# Designing an antibody Fv against an Lcl C-terminal domain

The target was the Lcl C-terminal domain-containing protein from Vitreoscilla filiformis.

Target sequence: MLLGGGAVQAQAPEQSEASRFVYSASGDAVTDTKTGRTWRRCSAGQTWNGNSCIGSMALFTHDQAIAYAQTQAGWRLPTARELGSLVDRTRSKPAINVTAFPNTSSTGYWTSSTLVGYPDYAWSVYFFVGYVNASARSTNRLHVRLVR

Starting Fv: VH: QVQLQQSDAELVKPGASVKISCKASGYLINDIFMHWVKQKPEQGLEWIGYINLSDGKTKYNEKFKGKATLTADKSSSTAYMQLNSLTSEDSAVYFCKMSGNDYWGQGTTLTVSS VL: DIVMTQSQKFMSTSLGNRVSVTCKASQNIEDFIAWFQQKPGQSPKTLIYSFGLRASGVPDRFTGSGSGTDFTLTINNVQSEDLAEYFCQQDYTMSLTFGGGTKLEIK

This is the structural model for those sequences.
């Protein structure tokens, strides 16, 4: 008599299959399933080493951030809405998922969004606690996270 | 951690001036647009104007030009609002708040009474 | 000036219900809207700021929605501590304007 002794596949508890962040094959980009946007995991100036973002984060004036984004075919500077969507107010210093976005600065990141009537300013997102600030474009040097 | 601390309540006579302060602390940004807002009992919120603490530039609601004067001390991260020629219509709670974030001062009650 | 209109001056509801506070802008403000709660004798408390961000310590039963000219603050599972007045505000320009407020009563 054969017992029905085929190995029963262990029924692991069902994991949450709906991960918000889905990594690219190379691991250097992540798609946010909440918004459908794909992000570089590393801040500008850092390099993906297969496991994390390493190296120094570059700082830009707003015009330098725009120019840098233009050198990155297929990528762009996010709008304030897009970058703000990465803010996680359940975290601080930085207020972002640091598994998806390793070594993100707690300081400001540029957006492409400008202020109506204030051409010398652009919106930035500060990941210290996740707030949006009007930053002077020529006198602030802030970080960049690209989106597509 | 970010805090806006306003000066204490004021009781003043008609025709006087008053200066209300708002000190910002616990922040990591260079440009701070500090707004002033008036609220009378049972009434809505009125925007008075702003000052940028980094460069001292101001903008006023036209209704408050000549009534309010906004100044700042960048080194202490403190904004000031002076209200001139006070009347009973200036009796209100005055709030400071920062642009683009979730921080309000606790309010300063001004009572103008003869 | 950008006029913010809250046409509902008063609302009444029961515990556990869902309520929607509406706000209309006189022009397109994209999604540069904020929502504040004010309880009697207190300063305003931010609920929702910039692009639907929930302020620190605000329960997730508070949500903001809308873009352009029509905006909604939704309060799910209304609690007794939600007795307050609710204001919208635009910061599309640096010349802030506020809605007239909506007073919420809990039966």
């Amino acid at each position: 008599m054969l017992l029905g002794g085929g190995a029963v596949q262990a029924q692991a508890p069902e994991q949450s299959e709906a991960s918000r962040f889905v990594y690219s094959a190379s691991g250097d980009a992540v798609t946010d399933t909440k918004t459908g946007r794909t992000w570089r995991r590393c801040s500008a100036g850092q390099t993906w080493n297969g496991n994390s973002c390493i190296g120094s984060m570059a700082l830009f004036t707003h015009d330098q951030a725009i120019a840098y984004a233009q050198t990155q075919a297929g990528w762009r500077l996010p709008t304030a809405r897009e970058l703000g969507s990465l803010v996680d107010r359940t975290r601080s210093k930085p207020a972002i998922n640091v598994t998806a976005f390793p070594n993100t600065s707690s300081t400001g990141y540029w957006t492409s969004s400008t202020l109506v009537g204030y051409p010398d300013y652009a919106w930035s997102v500060y990941f210290f606690v996740g707030y949006v600030n009007a930053s002077a474009r020529s006198t602030n040097r802030l970080h960049v996270r690209l989106v597509r | 951690q970010v805090q806006l601390q306003q000066s204490d309540a004021e009781l003043v006579k008609p025709g006087a001036s008053v200066k209300i302060s708002c000190k910002a602390s616990g922040y990591l940004i260079n440009d701070i647009f500090m707004h002033w807002v008036k609220q009378k009992p049972e009434q809505g919120l009125e925007w008075i104007g702003y000052i940028n603490l980094s460069d001292g530039k101001t903008k006023y609601n036209e209704k408050f030009k000549g009534k309010a004067t906004l100044t700042a001390d960048k080194s202490s991260s403190t904004a000031y609002m002076q209200l001139n020629s006070l009347t009973s219509e200036d009796s209100a709670v005055y709030f400071c708040k920062m642009s683009g974030n979730d921080y309000w001062g606790q309010g300063t009650t001004l009572t103008v009474s003869s | 000036d950008i006029v913010m209109t809250q046409s509902q001056k008063f609302m009444s509801t029961s515990l556990g219900n869902r309520v929607s506070v509406t706000c209309k802008a006189s022009q397109n403000i994209e999604d540069f809207i904020a929502w504040f709660q004010q309880k009697p004798g207190q300063s305003p408390k931010t609920l929702i700021y910039s692009f639907g961000l929930r302020a620190s310590g605000v329960p997730d039963r508070f949500t903001g929605s809308g873009s352009g000219t029509d905006f909604t603050l939704t309060i799910n599972n209304v609690q007794s501590e939600d007795l307050a007045e609710y204001f919208c505000q635009q910061d599309y320009t640096m010349s802030l304007t506020f809605g007239g407020g909506t007073k919420l009563e809990i039966k």

All structures and changes in binding described here were predicted by computation, and none was confirmed by measurement.

## Contacts with the target's aromatic residues

The first variant examined heavy I29V (residues are numbered sequentially along each chain). In CDR-H1, I29 lay against target Y126, Y131 and N133. Predicted binding was unaffected by the swap. Valine reached the same three residues, which suggested that this patch tolerated a slightly shorter hydrophobic side chain. The starting design remained the parent sequence.

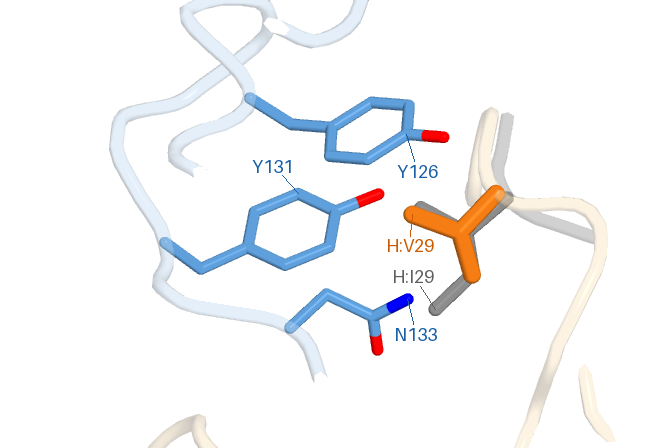
Heavy I29V beside target Y126, Y131 and N133, with the old side chain in gray, the new one in orange and target residues in blue. The close-ups each come from a single predicted structure, whose polar contacts are dashed; the discussion ignores those that don't recur across predictions.

Heavy Y50R was paired with light F32M. Y50, in CDR-H2, leaned on target Y118 and hydrogen-bonded to it, while F32, in CDR-L1, met target W123. The computed verdict was neutral, and neither swap was kept. Arginine reproduced both interactions with Y118, methionine still met W123, and light M94 now touched that tryptophan too. Long, flexible side chains could apparently stand in for these rings.

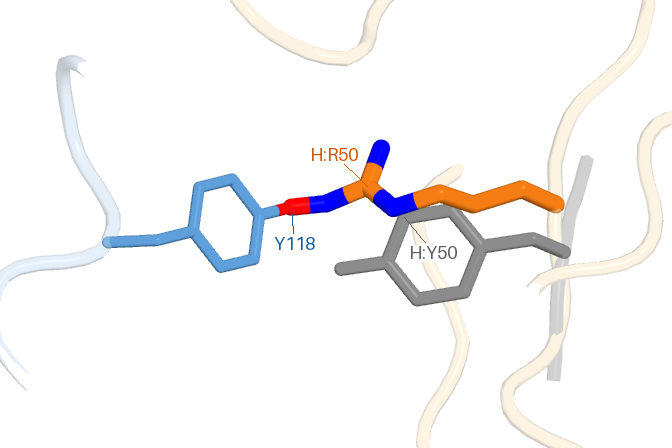
Heavy Y50R and target Y118.

Light F32H and light Y92F were assessed together, altering the contact with target W123 and a CDR-L3 contact with target V116. In the model, the variant performed like the parent sequence, which was retained. Both new rings kept their partners, so the hydroxyl of Y92 appeared to contribute little.

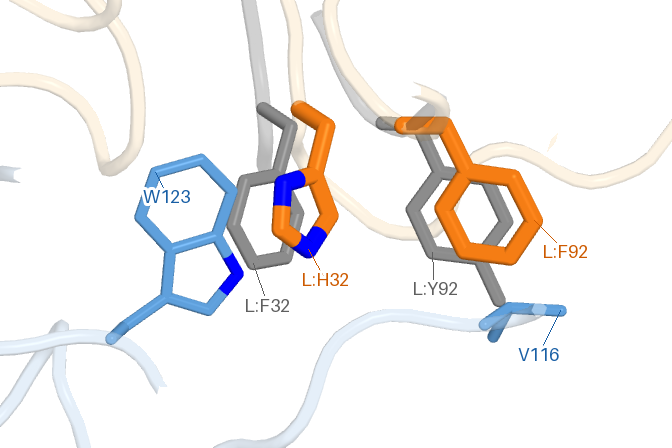
Light F32H and Y92F with target V116 and W123.

## The R81 helix and the strand around V132

Light F51, in CDR-L2, spanned target A80 and R81 on a helix and V132 on a strand. When F51L was introduced, the prediction was impaired binding, and the swap was dropped. Leucine touched the same residues and even added a backbone hydrogen bond to R81. Light S50 lost its contact with V132, but that had also happened in neutral variants. The contacts therefore did not explain the loss, although a flat ring may have filled this space better.

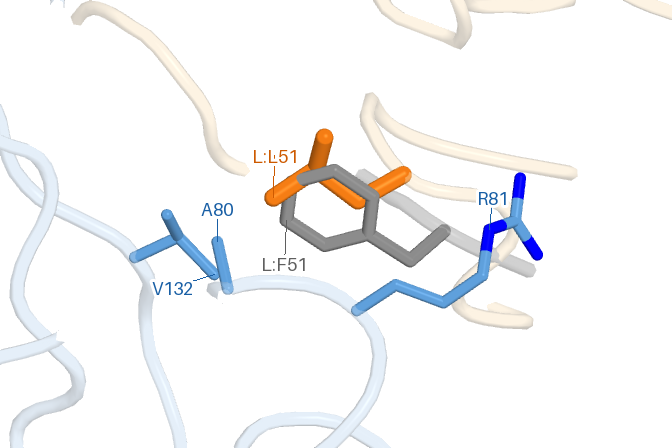
Light F51L among target A80, R81 and V132.

Heavy F33W enlarged a CDR-H1 ring that rested on target Y121 and A134. Predicted binding improved, and this variant became the parent sequence. Tryptophan kept both contacts, extended to Y118 and hydrogen-bonded to the backbone of A134, while heavy D55 gained a hydrogen bond to Y121. The indole probably suited the site because it offered both a broader surface and an NH donor, which phenylalanine lacks.

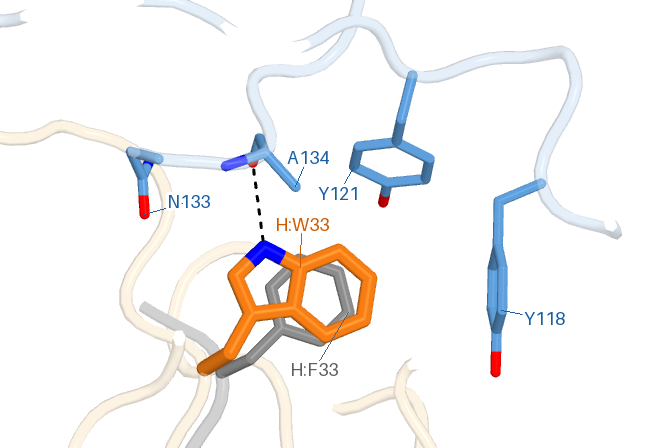
Heavy F33W with target Y118, Y121, N133 and A134.

Heavy G100R added a long side chain to CDR-H3, where glycine only grazed target V132. Modelled recognition of the target was intact but no better, so glycine stayed. Arginine lay against W123 and V132 and made a main-chain hydrogen bond with the latter, while light Y92 lost touch with V116. That loss, or the cost of immobilizing a flexible side chain, may have offset the new contacts.

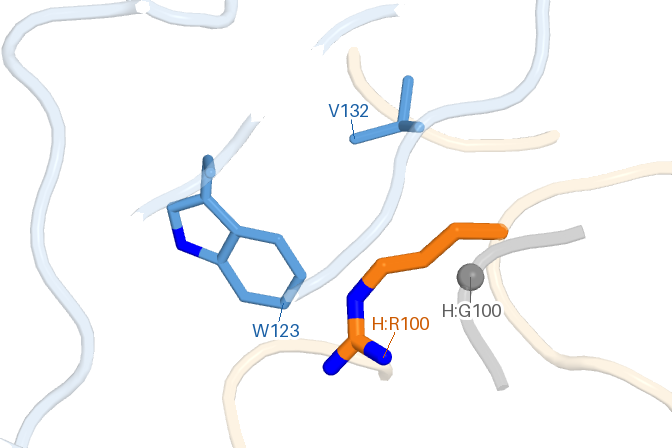
Heavy G100R beside target W123 and V132.

Heavy D31W was examined next. This CDR-H1 aspartate hydrogen-bonded to target N140 and to the backbone of A136, and its own backbone bonded to N133. Predicted binding was diminished, and the swap was discarded. Only the bond to N133 survived, and heavy L28 lost its contact with F128. The site seemed to need the hydrogen-bond acceptors of a carboxylate, which a bulky ring could not supply.

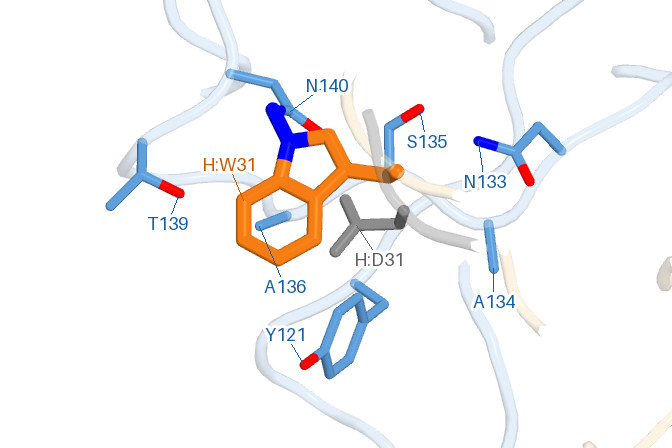
Heavy D31W with target Y121, N133, A134, S135, A136, T139 and N140.

## The light-chain loops and position 31 of each chain

Light S50T and light F51Y altered neighbors in CDR-L2. S50 touched target V132, and F51 covered A80, R81 and V132. The computed verdict was a loss, and the parent sequence stood. Threonine made no lasting contact, whereas tyrosine kept the partners of phenylalanine. Either the added methyl or the added hydroxyl may have fitted poorly, but the pair could not be separated.

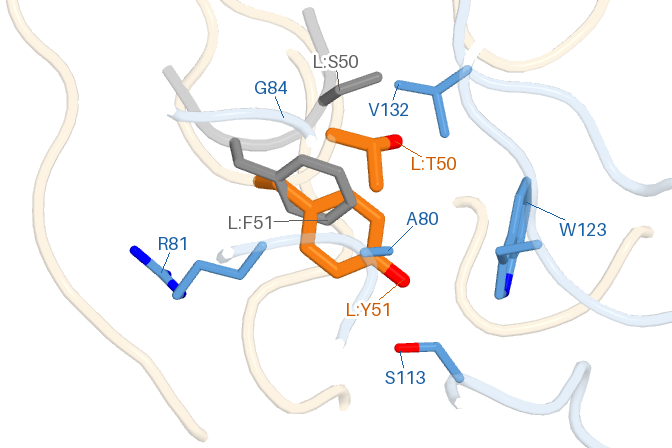
Light S50T and F51Y with target A80, R81, G84, S113, W123 and V132.

Light F32I was assessed with light M94L. F32 met target W123, and M94, in CDR-L3, lay against L115 and Y118. The variant was predicted to perform like the parent sequence and was not carried forward. Both replacements kept those contacts. Nearby, light F51 reached W123 and light L53 reached G84, while light S50 left V132. Aliphatic side chains seemed adequate at both swapped positions.

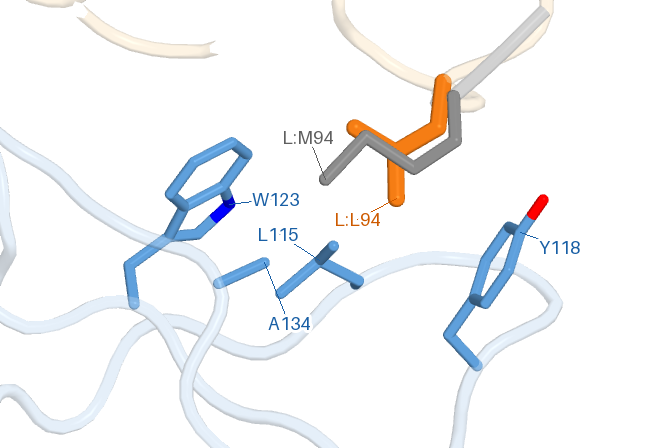
Light M94L with target L115, Y118, W123 and A134.

Light D31, in CDR-L1, formed a salt bridge with target R81, and light L53, in CDR-L2, rested on V87. When D31N and L53T were introduced together, the prediction was severe impairment, and both were dropped. Asparagine still touched R81 but lacked the charge for a salt bridge, and threonine only brushed G84, V87 and R89. The lost ion pair and the smaller hydrophobic surface were both plausible causes.

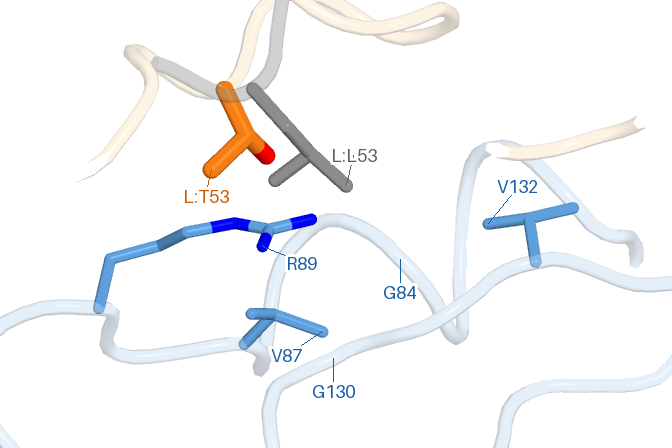
Light L53T near target G84, V87, R89, G130 and V132.

Heavy D31S and light L53S replaced, respectively, the aspartate bonded to target N133, A136 and N140 and the leucine on V87. Predicted binding deteriorated sharply, so the parent sequence was unchanged. Heavy S31 lost all of those hydrogen bonds and scarcely reached N133. Light S53 gave up V87 for a hydrogen bond to the backbone of G84. The result agreed with heavy D31W in pointing to the carboxylate, although a small polar residue at light 53 had now featured in two large losses and may have shared responsibility.

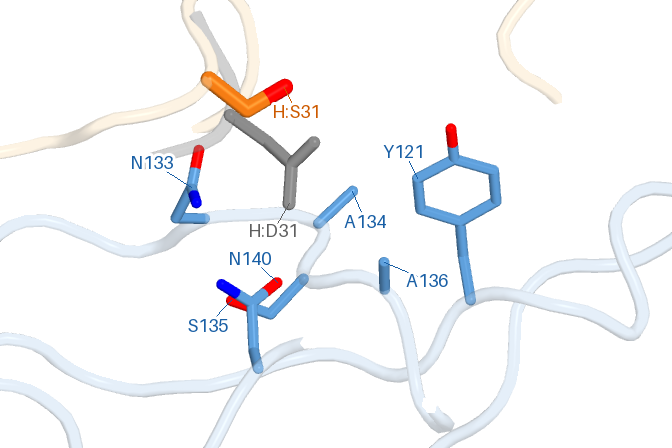
Heavy D31S with target Y121, N133, A134, S135, A136 and N140.

## The heavy-chain loops and the contact with W123

Heavy I29L was combined with light F32W. In the parent sequence, I29 touched target Y126 and Y131, and F32 touched W123. Modelled recognition was better, and both swaps entered the parent sequence. Leucine kept the same partners, while tryptophan reached V132 as well as W123. Light L53 lost its contact with V87. The larger ring was the likelier source of the gain, but neither swap was tested alone.

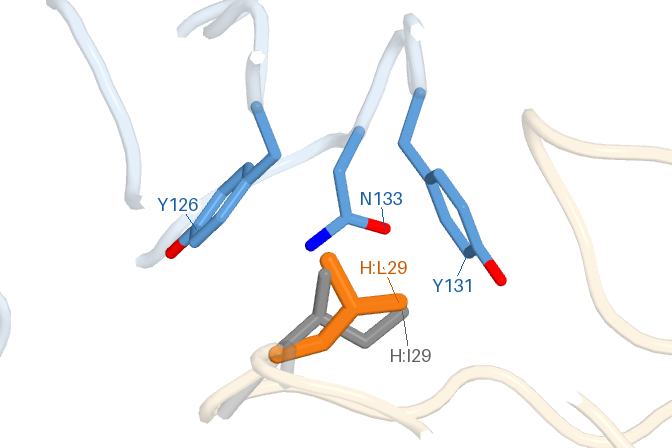
Heavy I29L beside target Y126, Y131 and N133.

Heavy N52G was examined in CDR-H2, where the asparagine made only a glancing contact with target Y121. Predicted binding was greatly diminished, and asparagine was retained. Glycine had no stable target contact, and heavy W33 lost its hold on Y118, although heavy Y27 gained one on Y131. So large an effect from so slight a contact suggested a structural role: N52 may have steadied its loop and helped position W33.

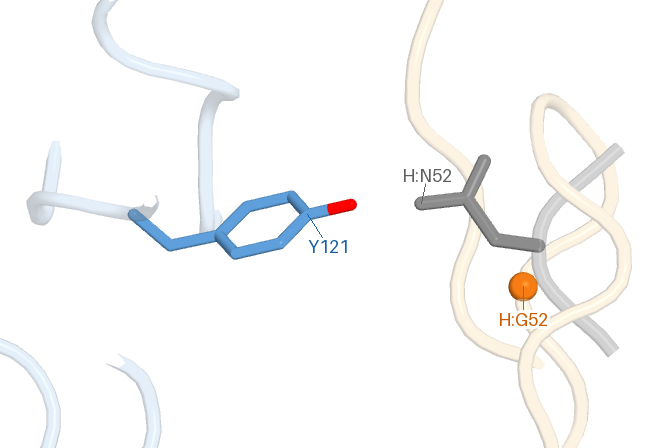
Heavy N52G and target Y121.

Heavy D55E and light W32P changed a CDR-H2 residue hydrogen-bonded to target Y121 and the ring spanning W123 and V132. The computed verdict was a large loss, and neither swap was kept. Glutamate preserved the hydrogen bond. Proline touched W123 but not V132, and light F51 lost a contact with G84. Proline was the stronger suspect, since it removed the indole and constrained the CDR-L1 backbone, but the longer glutamate could not be excluded.

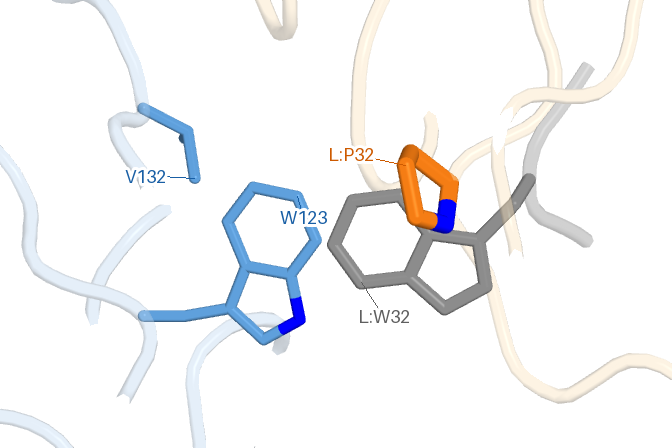
Light W32P with target W123 and V132.

Heavy L29I, a return to the starting residue, was assessed with heavy N101Y in CDR-H3. L29 touched target Y126 and Y131, and N101 touched only Y131. The variant was predicted to outperform the parent sequence and replaced it. Isoleucine regained N133, and tyrosine spread across V129, G130 and Y131. Elsewhere, heavy D31 reached S135, heavy K57 reached Y118 and light R54 reached R89, while heavy L28 left F128. The broader cover from tyrosine was a plausible reason, though its effect was not isolated.

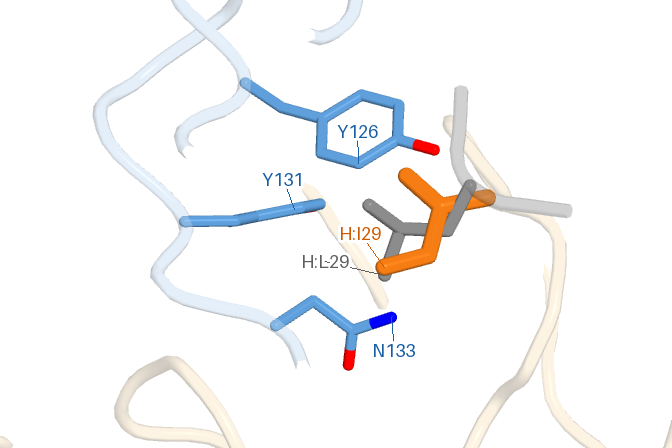
Heavy L29I beside target Y126, Y131 and N133.

## The whole interface

That variant was the best overall. It differed from the start by heavy F33W, heavy N101Y and light F32W, and its predicted binding was far better, with a confidently modelled interface.

Final Fv: VH: QVQLQQSDAELVKPGASVKISCKASGYLINDIWMHWVKQKPEQGLEWIGYINLSDGKTKYNEKFKGKATLTADKSSSTAYMQLNSLTSEDSAVYFCKMSGYDYWGQGTTLTVSS VL: DIVMTQSQKFMSTSLGNRVSVTCKASQNIEDWIAWFQQKPGQSPKTLIYSFGLRASGVPDRFTGSGSGTDFTLTINNVQSEDLAEYFCQQDYTMSLTFGGGTKLEIK

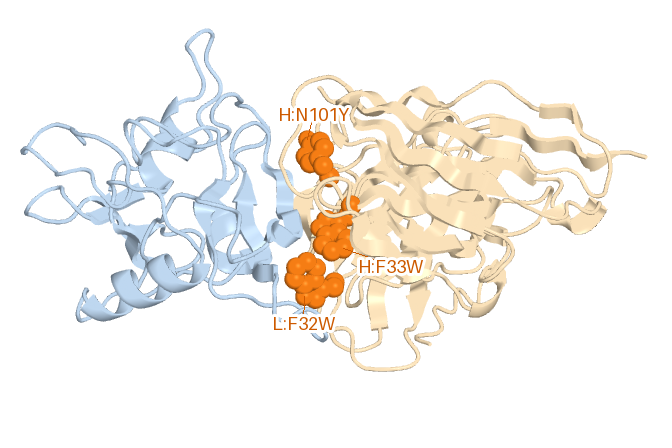
The final complex, with the target in pale blue, the binder in pale orange and the side chains that differ from the start as orange spheres.

## What this target wants from a binder

The predictions favored large aromatic side chains on the target's strands and neighboring loops. The clearest case was tryptophan at heavy 33, covering target Y118, Y121 and A134. Tryptophan at light 32 against W123 and tyrosine at heavy 101 along V129 to Y131 were also favored, though each arrived with a second swap. Phenylalanine was preferred at light 51, between the helix and V132, and heavy 29 accepted valine, leucine or isoleucine against Y126 and Y131.

The predictions also favored keeping three polar residues: heavy D31 for its hydrogen bonds to A136 and N140, heavy N52 for its apparent support of the loop, and, less certainly, light D31 for its salt bridge with R81.

They argued against glycine at heavy 52, tryptophan at heavy 31 and leucine at light 51. Paired swaps also cast doubt on serine at heavy 31, proline at light 32, small polar residues at light 53, and light S50T with F51Y. Extra contacts alone, as with arginine at heavy 100, did not ensure better predicted binding.